The target is the flagellar protein FliT from Halotalea alkalilenta.

Target sequence: MPPDSRQLVSLDLNERYRSLLARTDVMLGLAREQCWDELIDEGVGYLIQLEAVMEADIAIEEAFAVRLERRELVAKIIANDAEIRNYLRLRREELRGLMRHTDASKRAGIAYQRFQE

Starting binder sequence: DDEAFKIFKKIFIKMQEGTKKEVKKEIEKVEKLLEKKDEDDDEDVEEDVKLLKYKVKLVQYESEIYILEMFVKVLMLQLKFLEKFIKEEEDE

Predicted complex (target, then binder):
Amino acid sequence: MPPDSRQLVSLDLNERYRSLLARTDVMLGLAREQCWDELIDEGVGYLIQLEAVMEADIAIEEAFAVRLERRELVAKIIANDAEIRNYLRLRREELRGLMRHTDASKRAGIAYQRFQE
Amino acid sequence: DDEAFKIFKKIFIKMQEGTKKEVKKEIEKVEKLLEKKDEDDDEDVEEDVKLLKYKVKLVQYESEIYILEMFVKVLMLQLKFLEKFIKEEEDE
Repeated sequence: MPPDSRQLVSLDLNERYRSLLARTDVMLGLAREQCWDELIDEGVGYLIQLEAVMEADIAIEEAFAVRLERRELVAKIIANDAEIRNYLRLRREELRGLMRHTDASKRAGIAYQRFQE
Repeated sequence: DDEAFKIFKKIFIKMQEGTKKEVKKEIEKVEKLLEKKDEDDDEDVEEDVKLLKYKVKLVQYESEIYILEMFVKVLMLQLKFLEKFIKEEEDE
């Protein structure tokens, strides 16, 4: 395999990780704006894209600076992913609260109906 | 290991799409029934409609919680592979 081909693959790989990072920034914006359906749709694309990038990221001989940049990009992606998961946890807690309130209202309606027989 | 994760991801994608579609269809059916019952003066029908509204809301919330739980699990599993990859490079 010619060395020029390995260099181009290595640089292209980092560009793909930059694109992934940008995608996680979009996802964070959606979470902050409480656009949960859009967040899930974007997340599906992120999951597919990340898998494809990781499959391409197999043992490549590359310059130290290129590998160092990739580590930094991956670290940022990991941090954004963790923050996204925290927003999802908070949304799940919110939904559980809404369920409890709705269930209590339903029970009160049933009890009132029975009482009026 | 890697193969199990790919299977979980495919299941999540299919499940969240299917669940959203089915919940939307059921909500639309209930909303059509609610429109017709607004034209009816029967008090018993009005109370049944109120109960259906609560039941639909509960199904919506439960469905969304389940989808988000699976989403978080798939995100965590995929990230564990990425973290493993970084650790292996550090041991050089």

All structures and binding outcomes described here are computed predictions, not measurements.

## Mutant 1: L68P + M76L

The binder is altered by L68P + M76L. Its Leu68 rests against the target's Ile40, Arg91 and Arg92, and its Met76 against the target's Arg85. The predicted grip is greatly loosened, and the starting design remains the running best. No reliable binding pose emerges. Proline probably disrupts the binder's second helix, which carries most of the interface, although the two mutations cannot be separated.

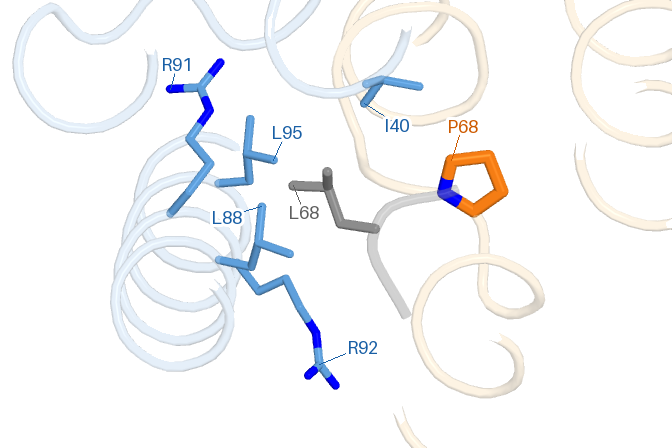
L68P, laid onto the earlier pose, near target Ile40, Arg91 and Arg92, with the old side chain gray, the new one orange and target residues blue. Dashes in these pictures mark polar contacts in a single prediction; a bond that most other predictions lack is treated as absent in the text.

## Mutant 2: E69I + L82N

The binder's Glu69 forms a salt bridge with the target's Arg92, while its Leu82 meets the target's Met54 and Val74. In terms of binding, E69I + L82N presumably makes the binder far inferior to the running best. The pose changes: Ile69 lies against the target's Arg85, and Asn82 touches the target's Arg70 and hydrogen-bonds to the backbone of Arg67. Either losing a charge pair or placing an amide on a hydrophobic patch could be responsible.

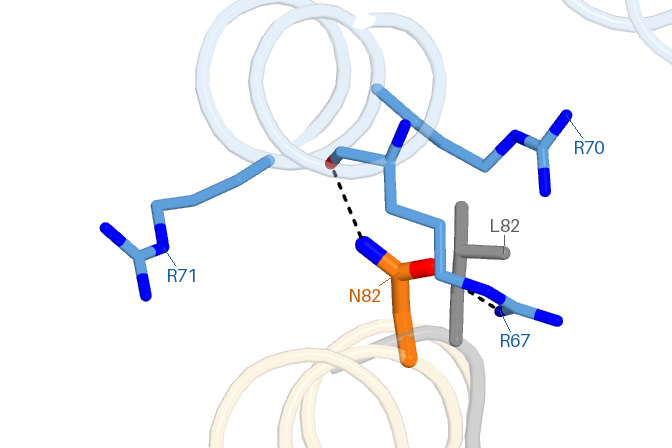
L82N near target Arg67, Arg70 and Arg71, with the old binder laid onto the new pose.

## Mutant 3: Y54E

Y54E replaces a binder tyrosine that lies along the target's Thr102, Ser105 and Lys106. Compared with the running best, the mutant shows essentially no change in predicted affinity and is not carried forward. Glu54 retains only the Thr102 contact, suggesting that the ring contributes little at this end of the interface.

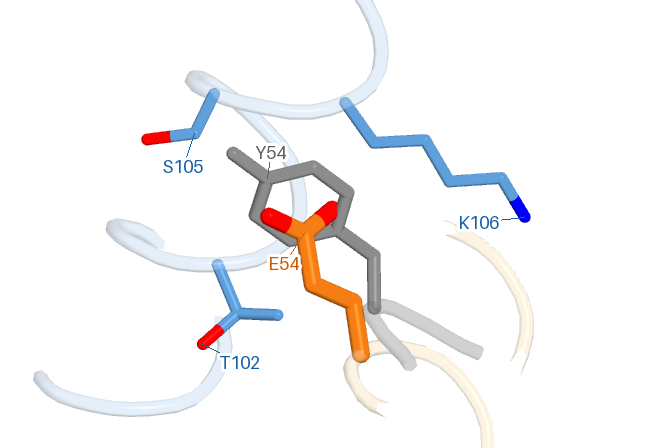
Y54E beside target Thr102, Ser105 and Lys106.

## Mutant 4: F12G + L75I

The binder's Phe12 contacts the target's Leu47, and its Leu75 sits among the target's Tyr46, Leu47, Asp81 and Arg85. F12G + L75I is a large predicted loss for binding. Gly12 makes no lasting contact, and the pose shifts so that Ile75 meets the target's Val74 and Ile78. Glycine removes the ring and favors helices poorly, while isoleucine branches closer to the backbone than leucine. Either could unsettle the packing around the target's Leu47.

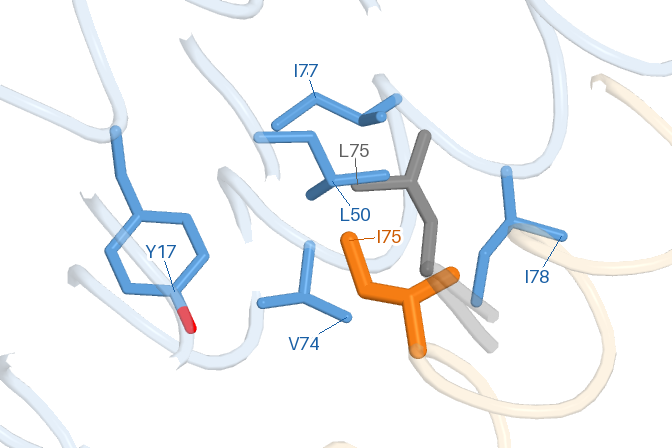
L75I near target Leu50, Val74 and Ile78, with the old binder laid onto the new pose.

## Mutant 5: F71L

The binder is altered by F71L, where the ring touches the target's Ile40, Gly43, Leu47 and Leu88. Its modelled grip stays about as it was, and the running best stands. Leu71 keeps the contacts with Ile40 and Leu88, so a smaller hydrophobic side chain appears sufficient here.

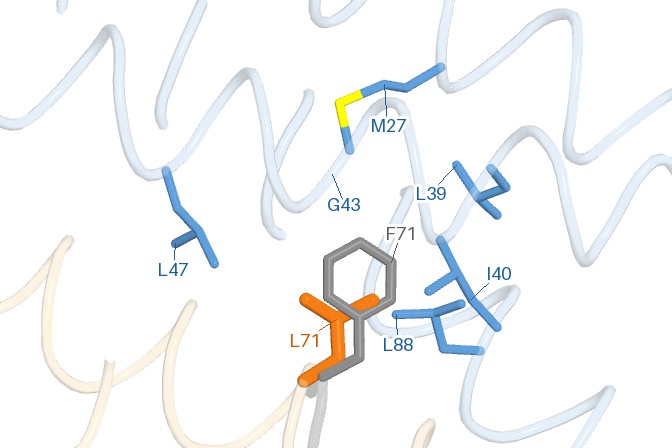
F71L among target Ile40, Gly43, Leu47 and Leu88.

## Mutant 6: F12V

F12V changes only the binder residue at position 12, whose ring leans on the target's Leu47. It presumably makes the binder inferior to the running best in binding. Val12 has no persistent target contact, and the neighboring Ile13 loses the target's Val44. Valine is probably too short to bridge the gap, despite being hydrophobic.

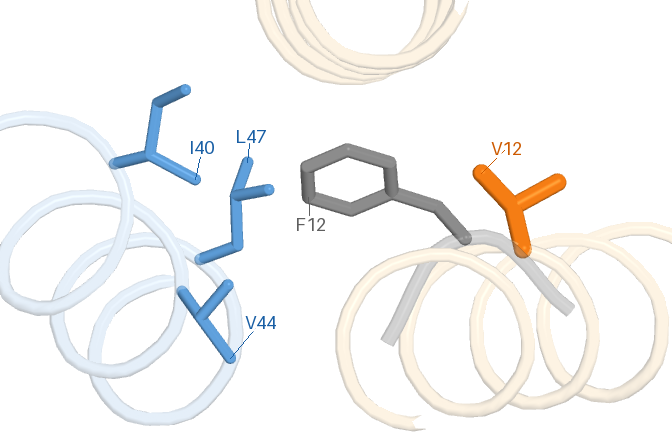
F12V near target Ile40, Val44 and Leu47.

## Mutant 7: F12Y

F12Y adds a hydroxyl to the same binder ring beside the target's Leu47. Relative to the running best, the mutant shows a loss of predicted affinity. Tyr12 leaves Leu47 and only grazes the target's Val44, and a new salt bridge from binder Lys20 to target Asp37 does not compensate. Together with the valine result, this suggests that the position needs both reach and a nonpolar tip.

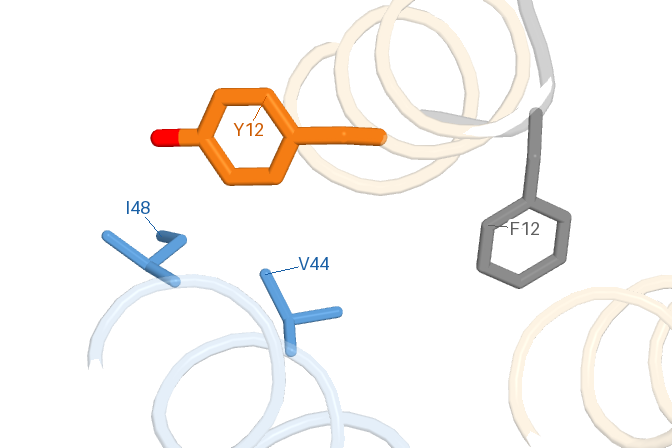
F12Y near target Val44 and Ile48, with the old binder laid onto the new pose.

## Mutant 8: E83R

E83R reverses the charge of a binder residue that touches the target's Ile78. It is predicted to be roughly binding-neutral and is not retained. Arg83 also touches Ile78, so the contact probably depends on the aliphatic stem that both side chains share.

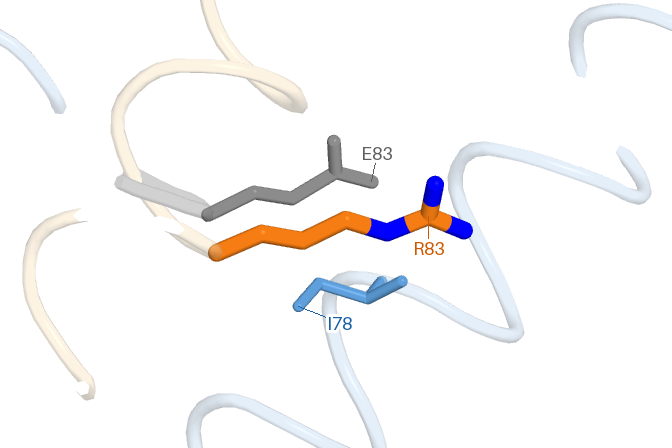
E83R beside target Ile78.

## Mutant 9: F85Y

The binder is altered by F85Y, at a ring adjoining the target's Asp57. Its predicted grip is little changed, leaving the running best in place. Tyr85 lies against the target's Arg70 and Val74 instead, apparently exchanging one contact surface for another of similar value.

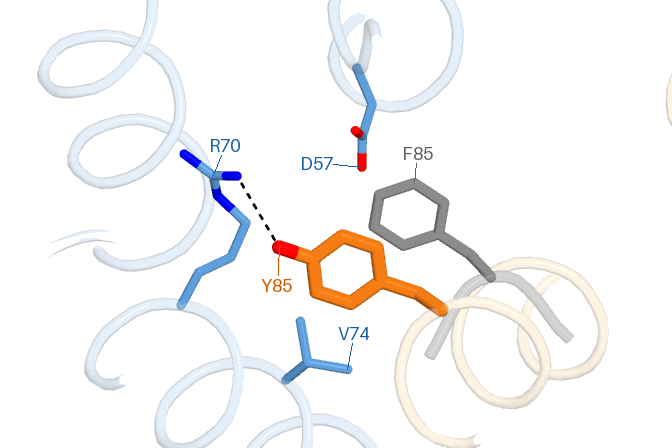
F85Y near target Asp57, Arg70 and Val74.

## Mutant 10: E90M

The binder's Glu90 only brushes the target's Arg71. In terms of binding, E90M presumably leaves the binder on par with the running best, which stays. Met90 settles more fully against Arg71, but a contact so near the binder's C-terminus may be too exposed to add much.

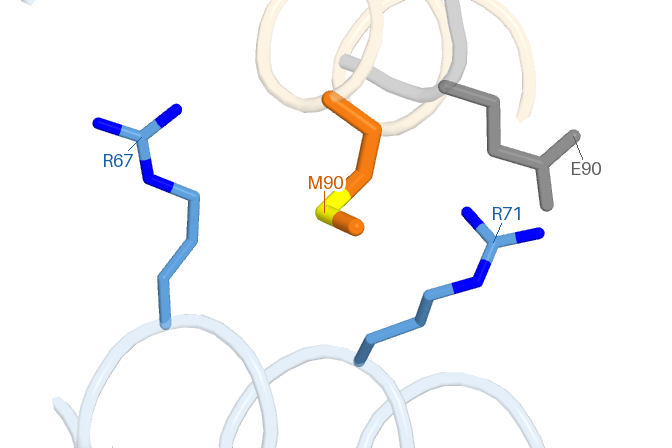
E90M near target Arg67 and Arg71.

## Mutant 11: M76E

M76E puts a negative charge on the binder where methionine meets the target's Arg85. The mutant shows no appreciable change in computed affinity and does not replace the running best. Glu76 keeps the Arg85 contact and forms a salt bridge with the target's Arg89. The cost of stripping water from the charges may cancel the benefit of pairing them.

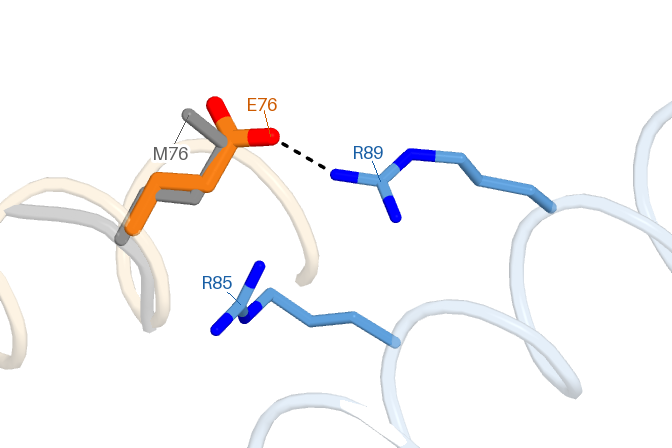
M76E beside target Arg85 and Arg89.

## Mutant 12: K9W

The binder's Lys9 lies against the target's Leu47 and Glu51, hydrogen-bonding to the backbone of the former and forming a salt bridge with the latter. K9W is a predicted loss for binding. Trp9 finds no stable contact, while the binder's Phe12 and Ile13 lose the target's Leu47 and Ile48, respectively. Lysine's flexible stem and charged tip probably help seat the first helix in a way that a bulky ring cannot.

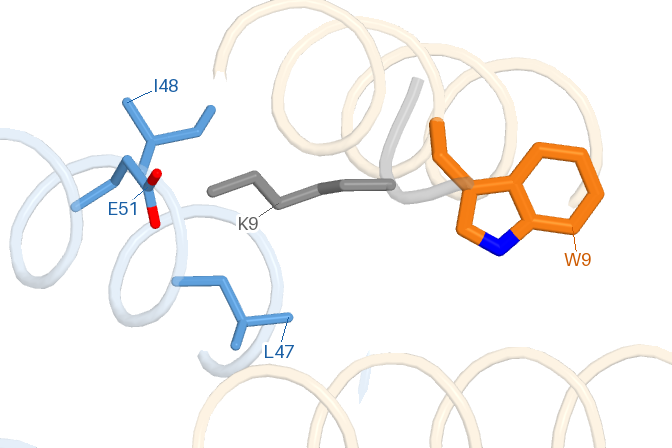
K9W near target Leu47, Ile48 and Glu51.

## Mutant 13: Y54F + E64Q

The binder is altered by Y54F + E64Q. Its Tyr54 contacts the target's Thr102, Ser105 and Lys106, and its Glu64 touches the target's Leu95 and pairs with Arg91. The predicted grip is loosened. Phe54 preserves the tyrosine's contacts, whereas Gln64 keeps Leu95 but loses the salt bridge. Since position 54 tolerates even glutamate, the missing charge is the likelier cause, though E64Q is not tested alone. The binder's Lys9 also loses its hydrogen bond to the target backbone.

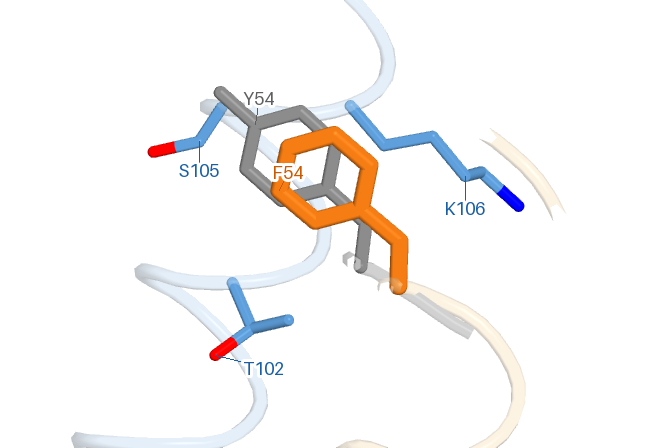
Y54F beside target Thr102, Ser105 and Lys106.

## Mutant 14: F5W

F5W enlarges a ring in the binder's first helix that has no consistent contact with the target. In terms of binding, it presumably makes the binder superior to the running best, and the mutant takes over that role. Trp5 reaches the target's Glu51 and Met54. The larger indole probably spans a gap that phenylalanine leaves open.

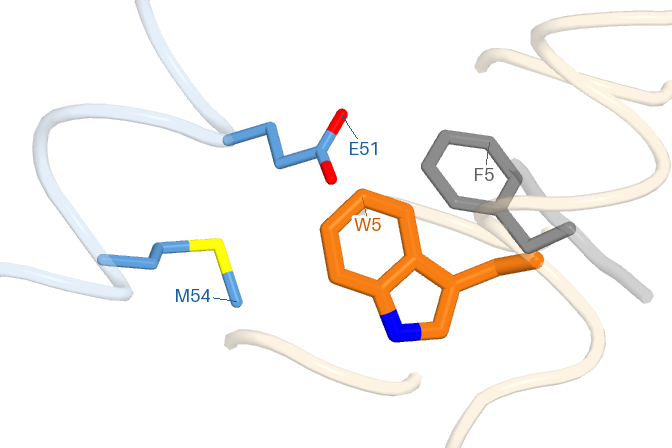
F5W beside target Glu51 and Met54.

## Mutant 15: L68A + F85P

L68A + F85P is added to the F5W binder, replacing the leucine beside the target's Ile40, Arg91 and Arg92 and the ring beside the target's Asp57. Compared with the running best, the mutant shows a large loss of predicted affinity. No dependable pose is found. Alanine may leave a central cavity and proline may distort the end of the helix. Both mutants at position 68 also introduce a proline, so the leucine's own contribution remains uncertain.

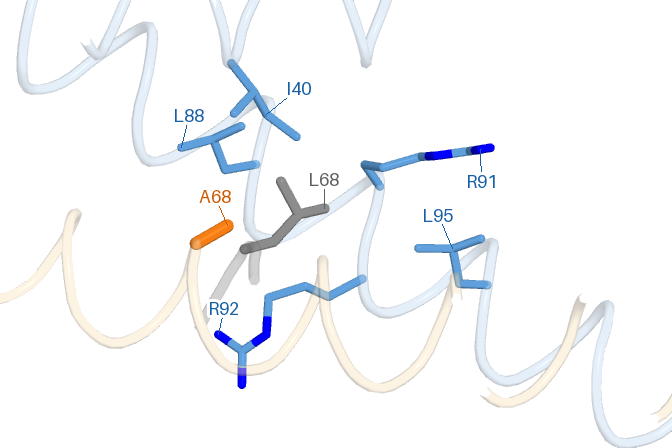
L68A, laid onto the earlier pose, near target Ile40, Arg91 and Arg92.

## Mutant 16: D2F + F85K

In the F5W binder, Asp2 makes no sustained target contact and Phe85 adjoins the target's Asp57. D2F + F85K is a predicted gain for binding and becomes the running best. Phe2 covers the target's Glu51, Met54 and Glu55, while Trp5 trades Met54 for the target's Leu47 and Leu50. Lys85 forms a salt bridge with Asp57, although it also approaches the like-charged target Arg70. Added packing, removal of an acid near the target's glutamates, and the new charge pair could all contribute, but neither mutation can be credited alone.

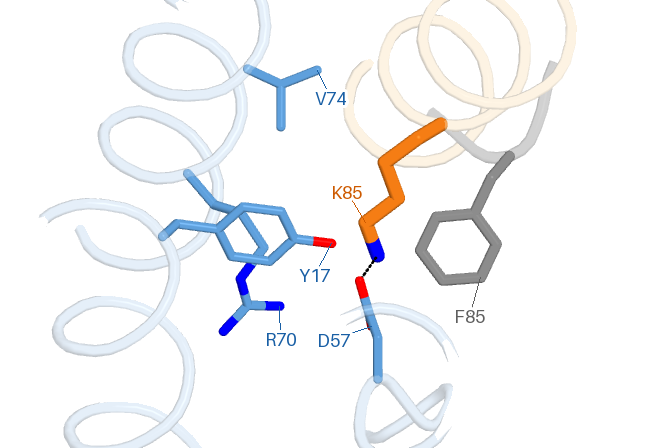
F85K near target Asp57, Arg70 and Val74.

## Mutant 17: E92N

The binder is altered by E92N at its terminal residue, which has no lasting target contact in the running best. Its predicted grip remains about the same, and the mutation is not kept. Asn92 makes a backbone hydrogen bond with the target's Arg67, probably too mobile at the chain end to matter.

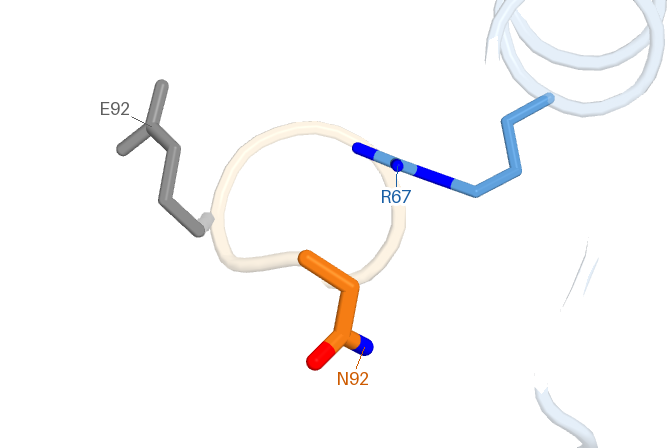
E92N beside target Arg67.

## What the predictions favor

The best design overall carries D2F + F5W + F85K. It is predicted to bind better than the starting design, and its interface is modelled with confidence.

Final binder sequence: DFEAWKIFKKIFIKMQEGTKKEVKKEIEKVEKLLEKKDEDDDEDVEEDVKLLKYKVKLVQYESEIYILEMFVKVLMLQLKFLEKKIKEEEDE

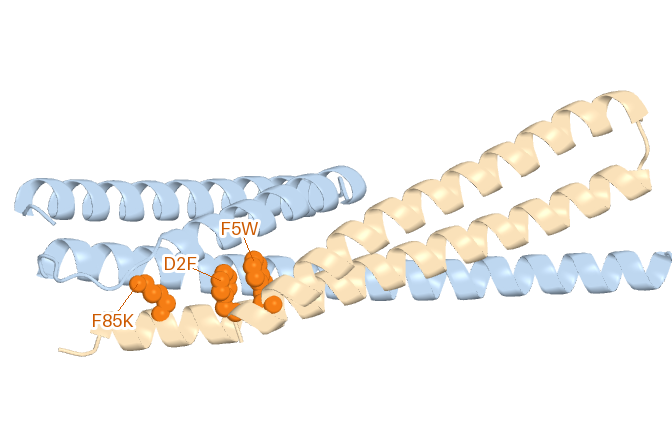
The final complex, with the target pale blue, the binder pale orange and side chains that differ from the start as orange spheres.

On the binder's first helix, the predictions favor large rings over the target's surface from Leu47 to Glu55: tryptophan at position 5 and possibly phenylalanine at 2. They also favor lysine at 9, paired with the target's Glu51, and phenylalanine at 12, against the target's Leu47.

The second helix supplies a long hydrophobic face, including binder positions 68, 71, 75 and 82. Position 71 accepts phenylalanine or leucine, while leucine is the safest choice at the others, on the evidence of double mutants only. With the same caveat, the predictions favor glutamate at 64, opposite the target's Arg91, and lysine at 85, opposite the target's Asp57. Binder positions 54, 76, 83, 90 and 92 tolerate the single changes tried, and added contacts there bring no clear predicted gain.

The changes to avoid are proline within the long helix, a short or polar-tipped side chain at 12, and a bulky ring in place of Lys9. For this target, the predictions favor preserving the central packing and its flanking charge pairs while extending aromatic contact along the first helix.